# Reading a Minibinder Interface, Substitution by Substitution

The target, a small metal-binding protein from the Rhizobium/Agrobacterium group: MGRKFIDCREFPSEMKCTIAMSADSTDELVDVAVQHAVSVHGRQDTPEFRTEIRKAIHDLEAPRSVA

The starting design, an 85-residue minibinder: NRERRRRERRILIRYVRIIYKLMKKGAKRMVVSVGGISVVISRRVDKKGRIYWEARIRDDETGSDITIYSSDLKQLINALINHLQ

Predicted structure:
């Protein structure tokens, strides 16, 4: 089980967010991704949103380009 | 201790703002540590030759190890500061 990855560009947004994040722990990555979305994108921290975030997490098999 | 940890994060944020200015001027890699929290900010090049930015935040006390990526330095720094708050 390697690092996990999430990319803000996979979510609908009116702003041009270029942020991606990775972590070894899925739970930690969900927490930080939700914090980012609440603070930057005005989303709400709800169980439904956390499920959405969790579904968007990918396994990192090799370093990914974020450009 | 929550108050100590909050002070450490505030100090880190001040350094991150300084690092941002240096990286705008051409620095490619900067490291800062306060207490058990370390941050490494790097300019990287992907396999297609495109420049992107990376911030790795490690916290020895919690075991946290988060990396933030962006093609835009300003967005990266803002996300990093937001994470540290």
């Amino acid at each position: 089980m390697g690092r996990k990855f999430i990319d803000c560009r996979e979510f609908p947004s009116e702003m041009k967010c270029t942020i991606a994040m990775s972590a070894d722990s899925t739970d930690e990555l969900v927490d930080v991704a939700v914090q980012h979305a609440v603070s930057v994108h005005g989303r709400q921290d709800t169980p439904e949103f956390r499920t959405e975030i969790r579904k968007a997490i990918h396994d990192l098999e090799a370093p990914r380009s974020v450009a | 201790n929550r108050e100590r940890r909050r002070r450490e994060r505030r100090i880190l944020i001040r350094y991150v703002r300084i690092i941002y200015k240096l990286m705008k001027k051409g620095a490619k890699r900067m490291v800062v540590s306060v207490g058990g929290i370390s941050v490494v900010i790097s300019r990287r090049v992907d396999k297609k030759g495109r420049i992107y930015w990376e911030a790795r935040i490690r916290d020895d006390e919690t075991g946290s190890d988060i990396t933030i990526y962006s093609s835009d330095l300003k967005q990266l720094i803002n996300a990093l500061i937001n994470h540290l708050q």

The site centers on the target's A20–A23 strand, with R3, T18, I19 and D24 in nearby loops and E28, V32 and Q35 on a helix. The binder's fourth strand pairs with the target's strand, making backbone hydrogen bonds from T67 to target S22 and from Y69 to target A20. The binder's second helix reaches target T18, I19, V32 and Q35.

All structures and binding effects here are computed, not measured. Each candidate modifies the incumbent, the best design so far, and is compared with it. Substitutions are always in the binder.

## 1. Y69F and H83I

Y69, on the pairing strand, packs against target F5, A20, M21 and S22, and hydrogen-bonds to S22. H83, on the second helix, rests on target V32. The predicted outcome is an equally stable complex, so the incumbent stays.

F69 keeps its backbone bond and packing with A20 but loses the rest, while I83 only grazes target Q35. Those contacts may be dispensable, or the effects may cancel.

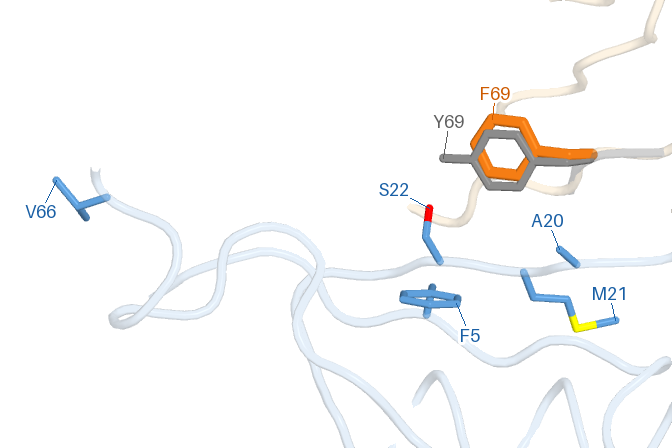
Y69F near target F5, A20, M21 and S22, with the old side chain gray, the new one orange and target residues blue. Dashes in these pictures mark polar contacts in a single prediction; the discussion ignores those that don't recur across predictions.

## 2. D65N and Q75N

Strand residue D65 forms a salt bridge with target R3 but lies near the negative D24. Helix residue Q75 hydrogen-bonds to target T18 and the backbone of K16 and T18. Benchmarked against the incumbent, this candidate ranks about equally for predicted binding and is set aside.

N65 retains a backbone bond to R3, and N75 still bonds to T18. Neutralizing position 65 plausibly trades an attraction for relief from a repulsion.

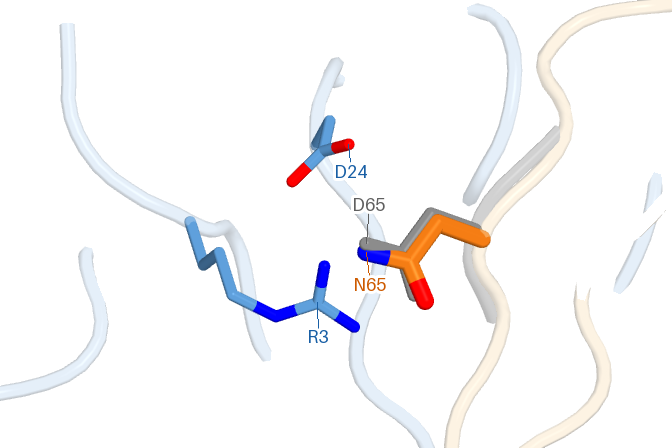
D65N beside target R3 and D24.

## 3. S64K and A79G

S64, on the pairing strand, hydrogen-bonds to target E28, and helix residue A79 packs against target I19. The modelled candidate performs worse than the incumbent.

No reliable bound arrangement emerges. Glycine removes a packing methyl group and tends to loosen helices, but lysine could also be responsible.

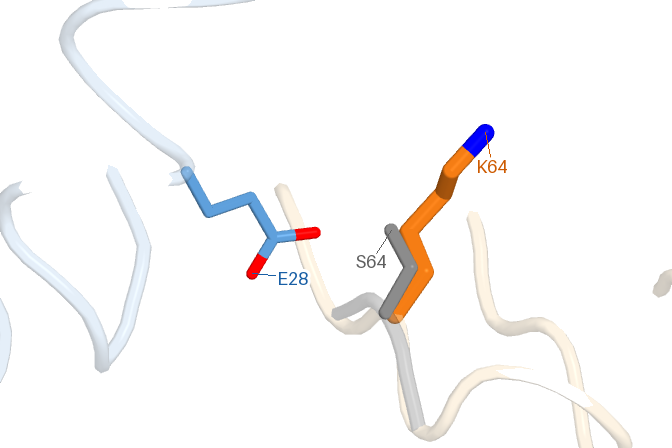
S64K beside target E28.

## 4. Y52R, Y69F and S70F

Y52, on the third strand, brushes target R64. Y69 lies along the target's strand, and S70 hydrogen-bonds to target T18. With these substitutions, predicted affinity falls sharply.

The binder cannot be placed with confidence. Since Y69F was tolerated in candidate 1, suspicion falls on the added charge at 52 or the bulky ring at 70.

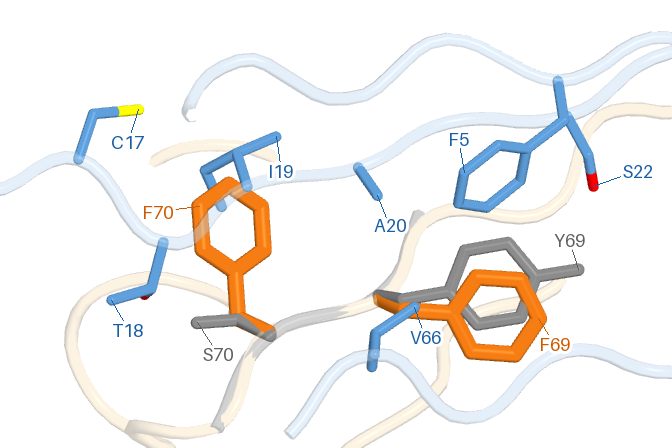
Y69F and S70F laid onto the earlier design's pose, near target F5, T18, I19 and A20.

## 5. I66N, D72K and A79V

Strand residue I66 packs against target E28 and V32, loop residue D72 grazes target T18, and A79 meets target I19. My read of the prediction is a large loss in affinity.

The docking is uncertain. Making a hydrophobic contact polar, reversing a charge and putting a branched residue in a helix could each contribute.

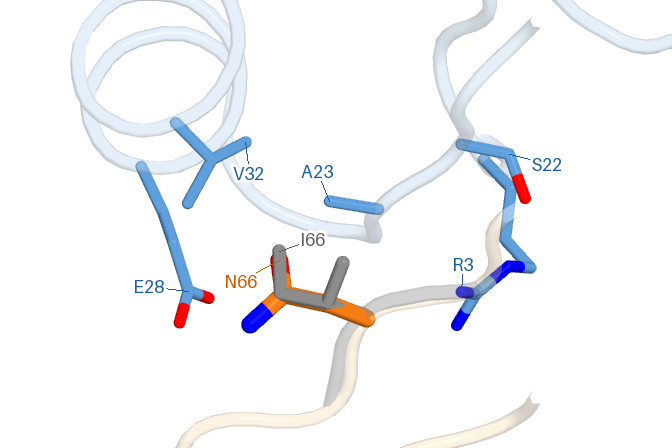
I66N laid onto the earlier design's pose, near target A23, E28 and V32.

## 6. I51V, S71I and H83I

I51, on the third strand, has no lasting target contact. Loop residue S71 skims target T18 and A67, and H83 rests on target V32. Scoring suggests better binding, and this candidate becomes the incumbent.

I71 now packs against T18, V51 stays out of contact, and I83 grazes target Q35. Binder R56 also no longer sits close to the like-charged target R3. The added packing is a plausible cause, though no substitution is isolated.

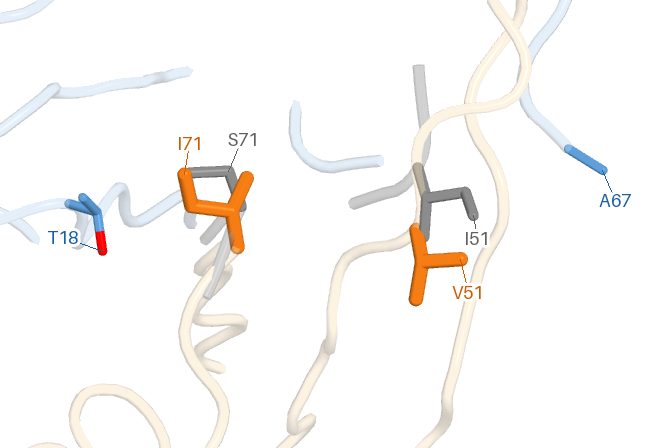
S71I and I51V, with target T18 and A67.

## 7. R44V and A79I

R44, on the second strand, makes no steady target contact, while A79 sits against target I19. The predicted outcome is a less stable complex.

I79 reaches target H36 as well as I19, but binder S70 loses its bond to target T18, and Q75 its bonds to the target backbone. The larger side chain may displace its neighbors, although R44V could contribute.

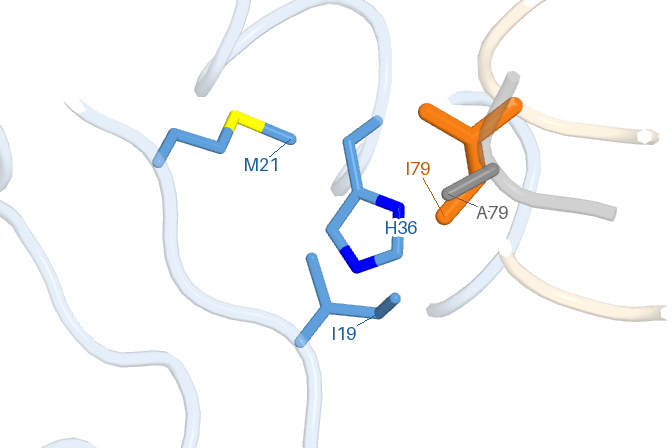
A79I among target I19, M21 and H36.

## 8. D65S

In this incumbent, D65 lies near target D24 and makes a backbone hydrogen bond with target E28. The serine candidate ranks lower for predicted binding.

S65 has only glancing contacts, and binder Y69 stops packing against target S22. Removing the charge is evidently not enough; serine may be too small to engage this surface.

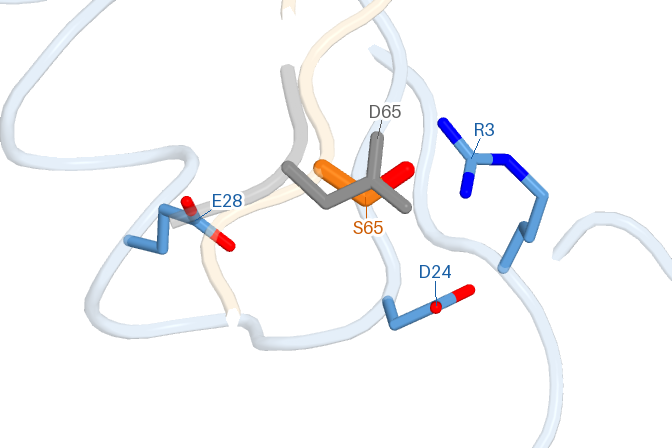
D65S near target R3, D24 and E28.

## 9. S33K

S33, on the first strand, has no persistent target contact. The lysine form is predicted to perform better and takes over as incumbent.

K33 makes no steady contact either, though binder I83 gains a backbone bond to target Q35. The contacts offer no direct explanation.

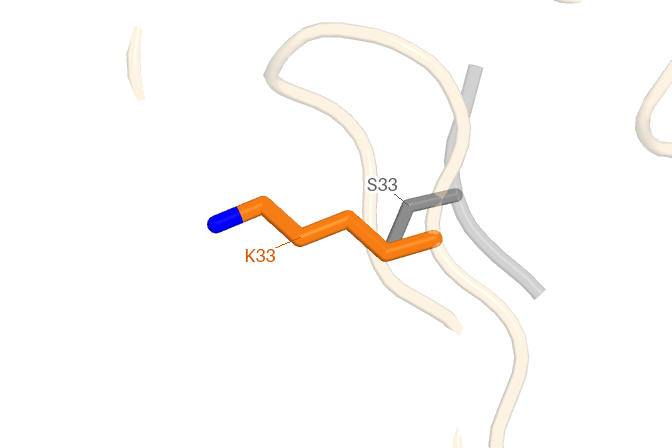
S33K, with no target residue close enough to draw.

## 10. A79N

A79 presents its methyl group to target I19. With asparagine here, affinity is expected to decrease.

N79 keeps the I19 contact and adds packing and a hydrogen bond with target H36. However, binder N82 loses its packing on target S39, and I83 its bond to target Q35. As with isoleucine, extra bulk seems to cost contacts elsewhere.

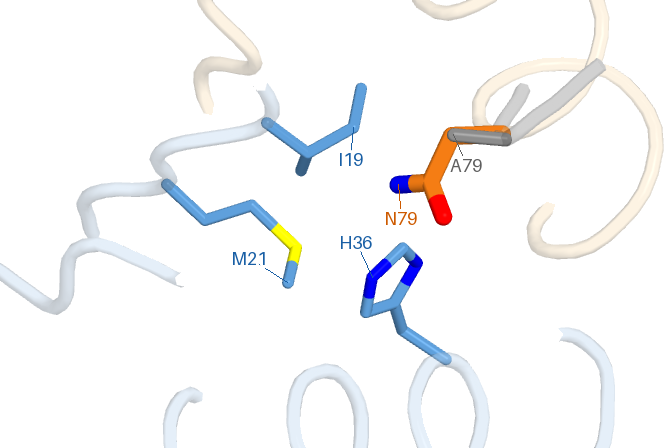
A79N among target I19, M21 and H36.

## 11. S64D and I66V

S64 hydrogen-bonds to target E28, and I66 packs against target E28 and V32. I read this prediction as a major loss in affinity.

D64 puts a negative charge beside E28, and the shorter V66 packs on target A23 and V32 but no longer E28. Repulsion replacing a hydrogen bond is a likely factor, though the two effects cannot be separated.

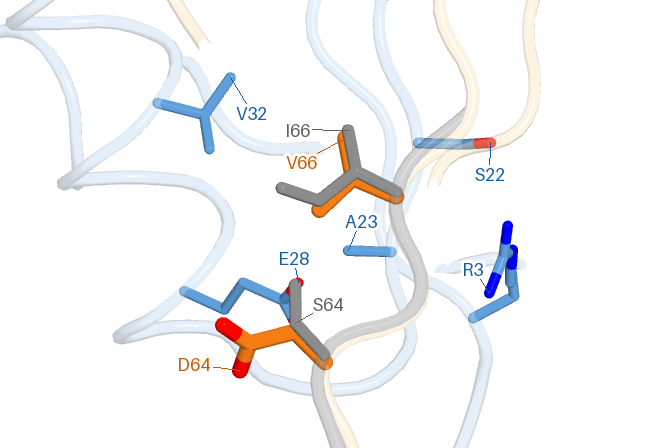
I66V and S64D near target A23, E28 and V32.

## 12. R50E

R50, on the third strand, lightly brushes target S65 and V66. Scoring suggests essentially unchanged binding, and the incumbent stays.

E50 has no steady contact, so this position is probably too peripheral for its charge to matter.

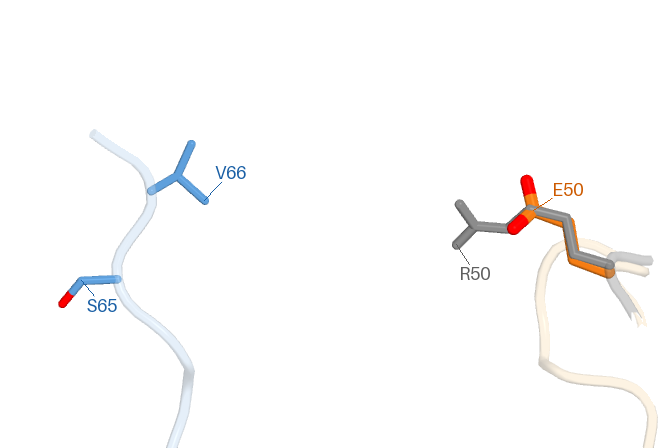
R50E near target S65 and V66.

## 13. Q85A

Q85, the binder's last residue, grazes target Q35. The computed stability of the complex is about the same, so alanine is not adopted.

A85 loses that marginal contact, which apparently contributed little.

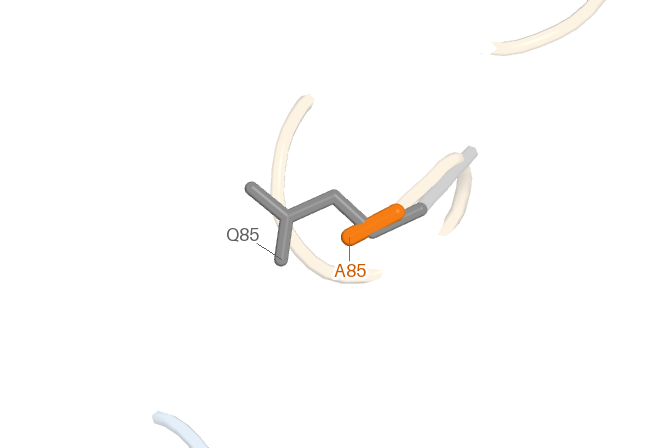
Q85A, with no target residue near enough to show.

## 14. I83S

I83 now packs against target V32 and bonds through its backbone to target Q35. This candidate ranks level with the incumbent for predicted binding, and isoleucine stays.

S83 only skims both residues, while binder I68 and Q75 pick up packing on target I19. Those gains may compensate, or position 83 may simply be tolerant.

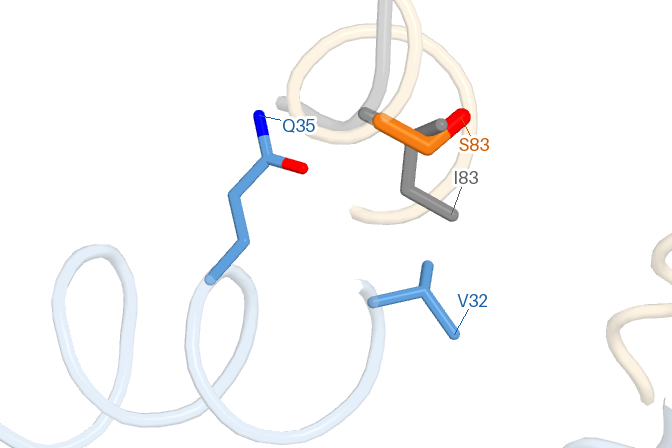
I83S beside target V32 and Q35.

## 15. D72T

Loop residue D72 makes only slight contact with target T18. The threonine form is predicted to perform worse.

T72 touches T18 just as lightly, but backbone bonds from binder D65 to target E28 and from I83 to target Q35 disappear. The local contacts do not explain this; aspartate may help shape the loop.

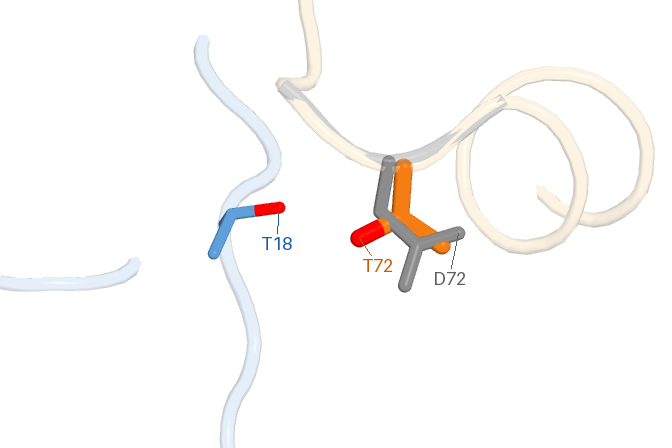
D72T near target T18.

## 16. I71D

Loop residue I71 packs against target T18. With aspartate here, affinity is expected to increase, and the candidate becomes the incumbent.

D71 keeps that packing, adds a backbone bond to T18 and forms a salt bridge with target R9. This charge pairing probably outweighs the contacts lost elsewhere, with target E28, V32 and S39.

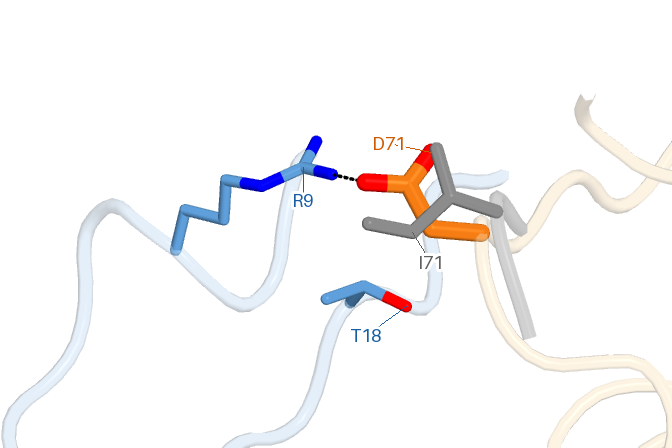
I71D with target R9 and T18.

## 17. I66K, D71T and Q75D

I66 packs against target E28, D71 pairs with target R9, and Q75 bonds to target K16 and T18 while touching I19. My read is a steep loss in predicted affinity.

No dependable complex is modelled. Threonine cannot form the salt bridge, and both other positions gain a charge, so the blame cannot be assigned.

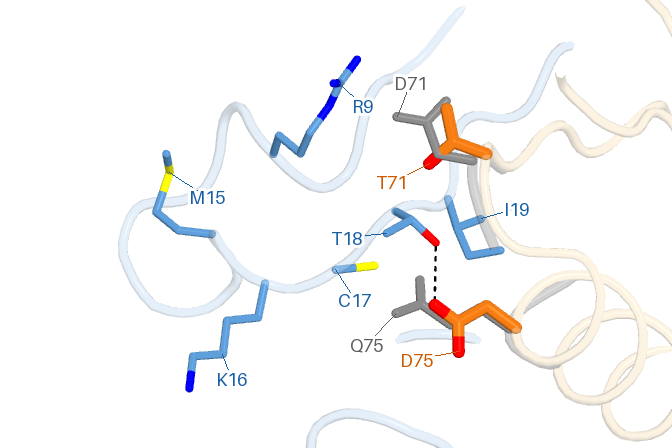
Q75D and D71T near target R9, K16, T18 and I19.

## 18. D65Y and Q75P

D65 again forms a salt bridge with target R3 while lying near D24. Q75 bonds to target K16 and T18 and packs on I19. Scoring suggests better binding, and both substitutions are kept.

Y65 retains a backbone bond to R3 and packs against it, with no charge to repel D24. P75 gives up glutamine's hydrogen bonds and only grazes I19. Tyrosine may supply packing that asparagine and serine could not, and proline may stiffen the start of the helix, but neither is tested alone.

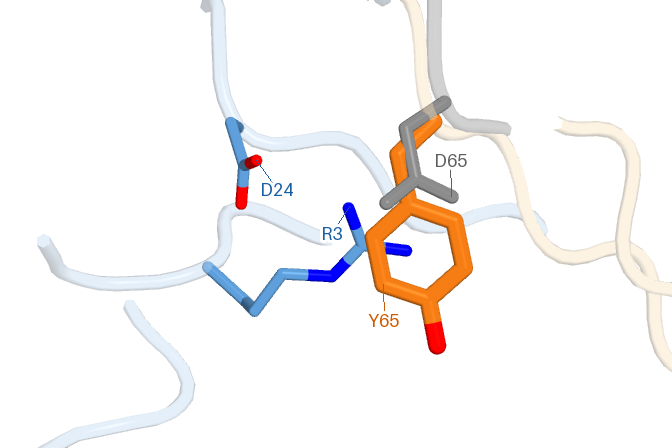
D65Y beside target R3 and D24.

## What the target wants

The best design overall is candidate 18: NRERRRRERRILIRYVRIIYKLMKKGAKRMVVKVGGISVVISRRVDKKGRVYWEARIRDDETGSYITIYSDDLKPLINALINILQ

It carries S33K, I51V, D65Y, S71D, Q75P and H83I. Its predicted binding is far better than the start's, and its interface is modelled with confidence.

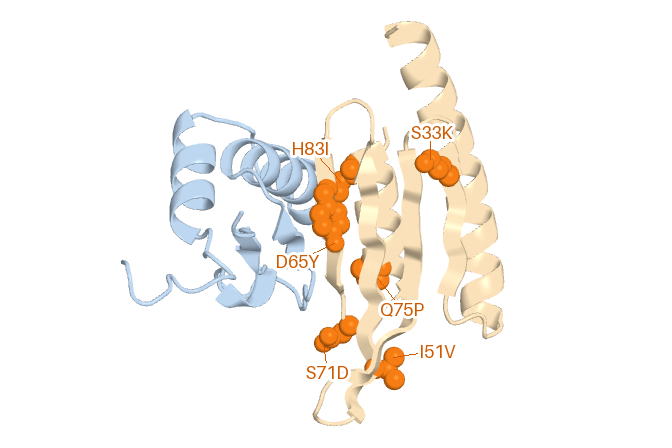
The final complex, with the target pale blue, the binder pale orange and side chains that differ from the start as orange spheres.

The predictions favor a binder built around strand pairing, with T67 and Y69 bonded to the backbone of target S22 and A20. Along that strand, they favor a small hydrogen-bonding residue at 64 facing target E28, isoleucines at 66 and 68 against target E28 and I19, and an aromatic ring at 69. Tyrosine at 65, against target R3, is favored in combination with proline at 75.

In the following loop, the predictions favor aspartate at 71 for target R9 and T18, and retaining aspartate at 72. On the helix, N82 and I83 meet target Q35 and V32, though 83 accepts serine, and alanine fares best at 79. Lysine at 33 helps for reasons that remain unclear.

The changes to avoid are extra bulk at 79 and serine at 65. Charge at 64, a shorter or polar residue at 66 and a large ring at 70 are also suspect, although each appears only alongside other substitutions.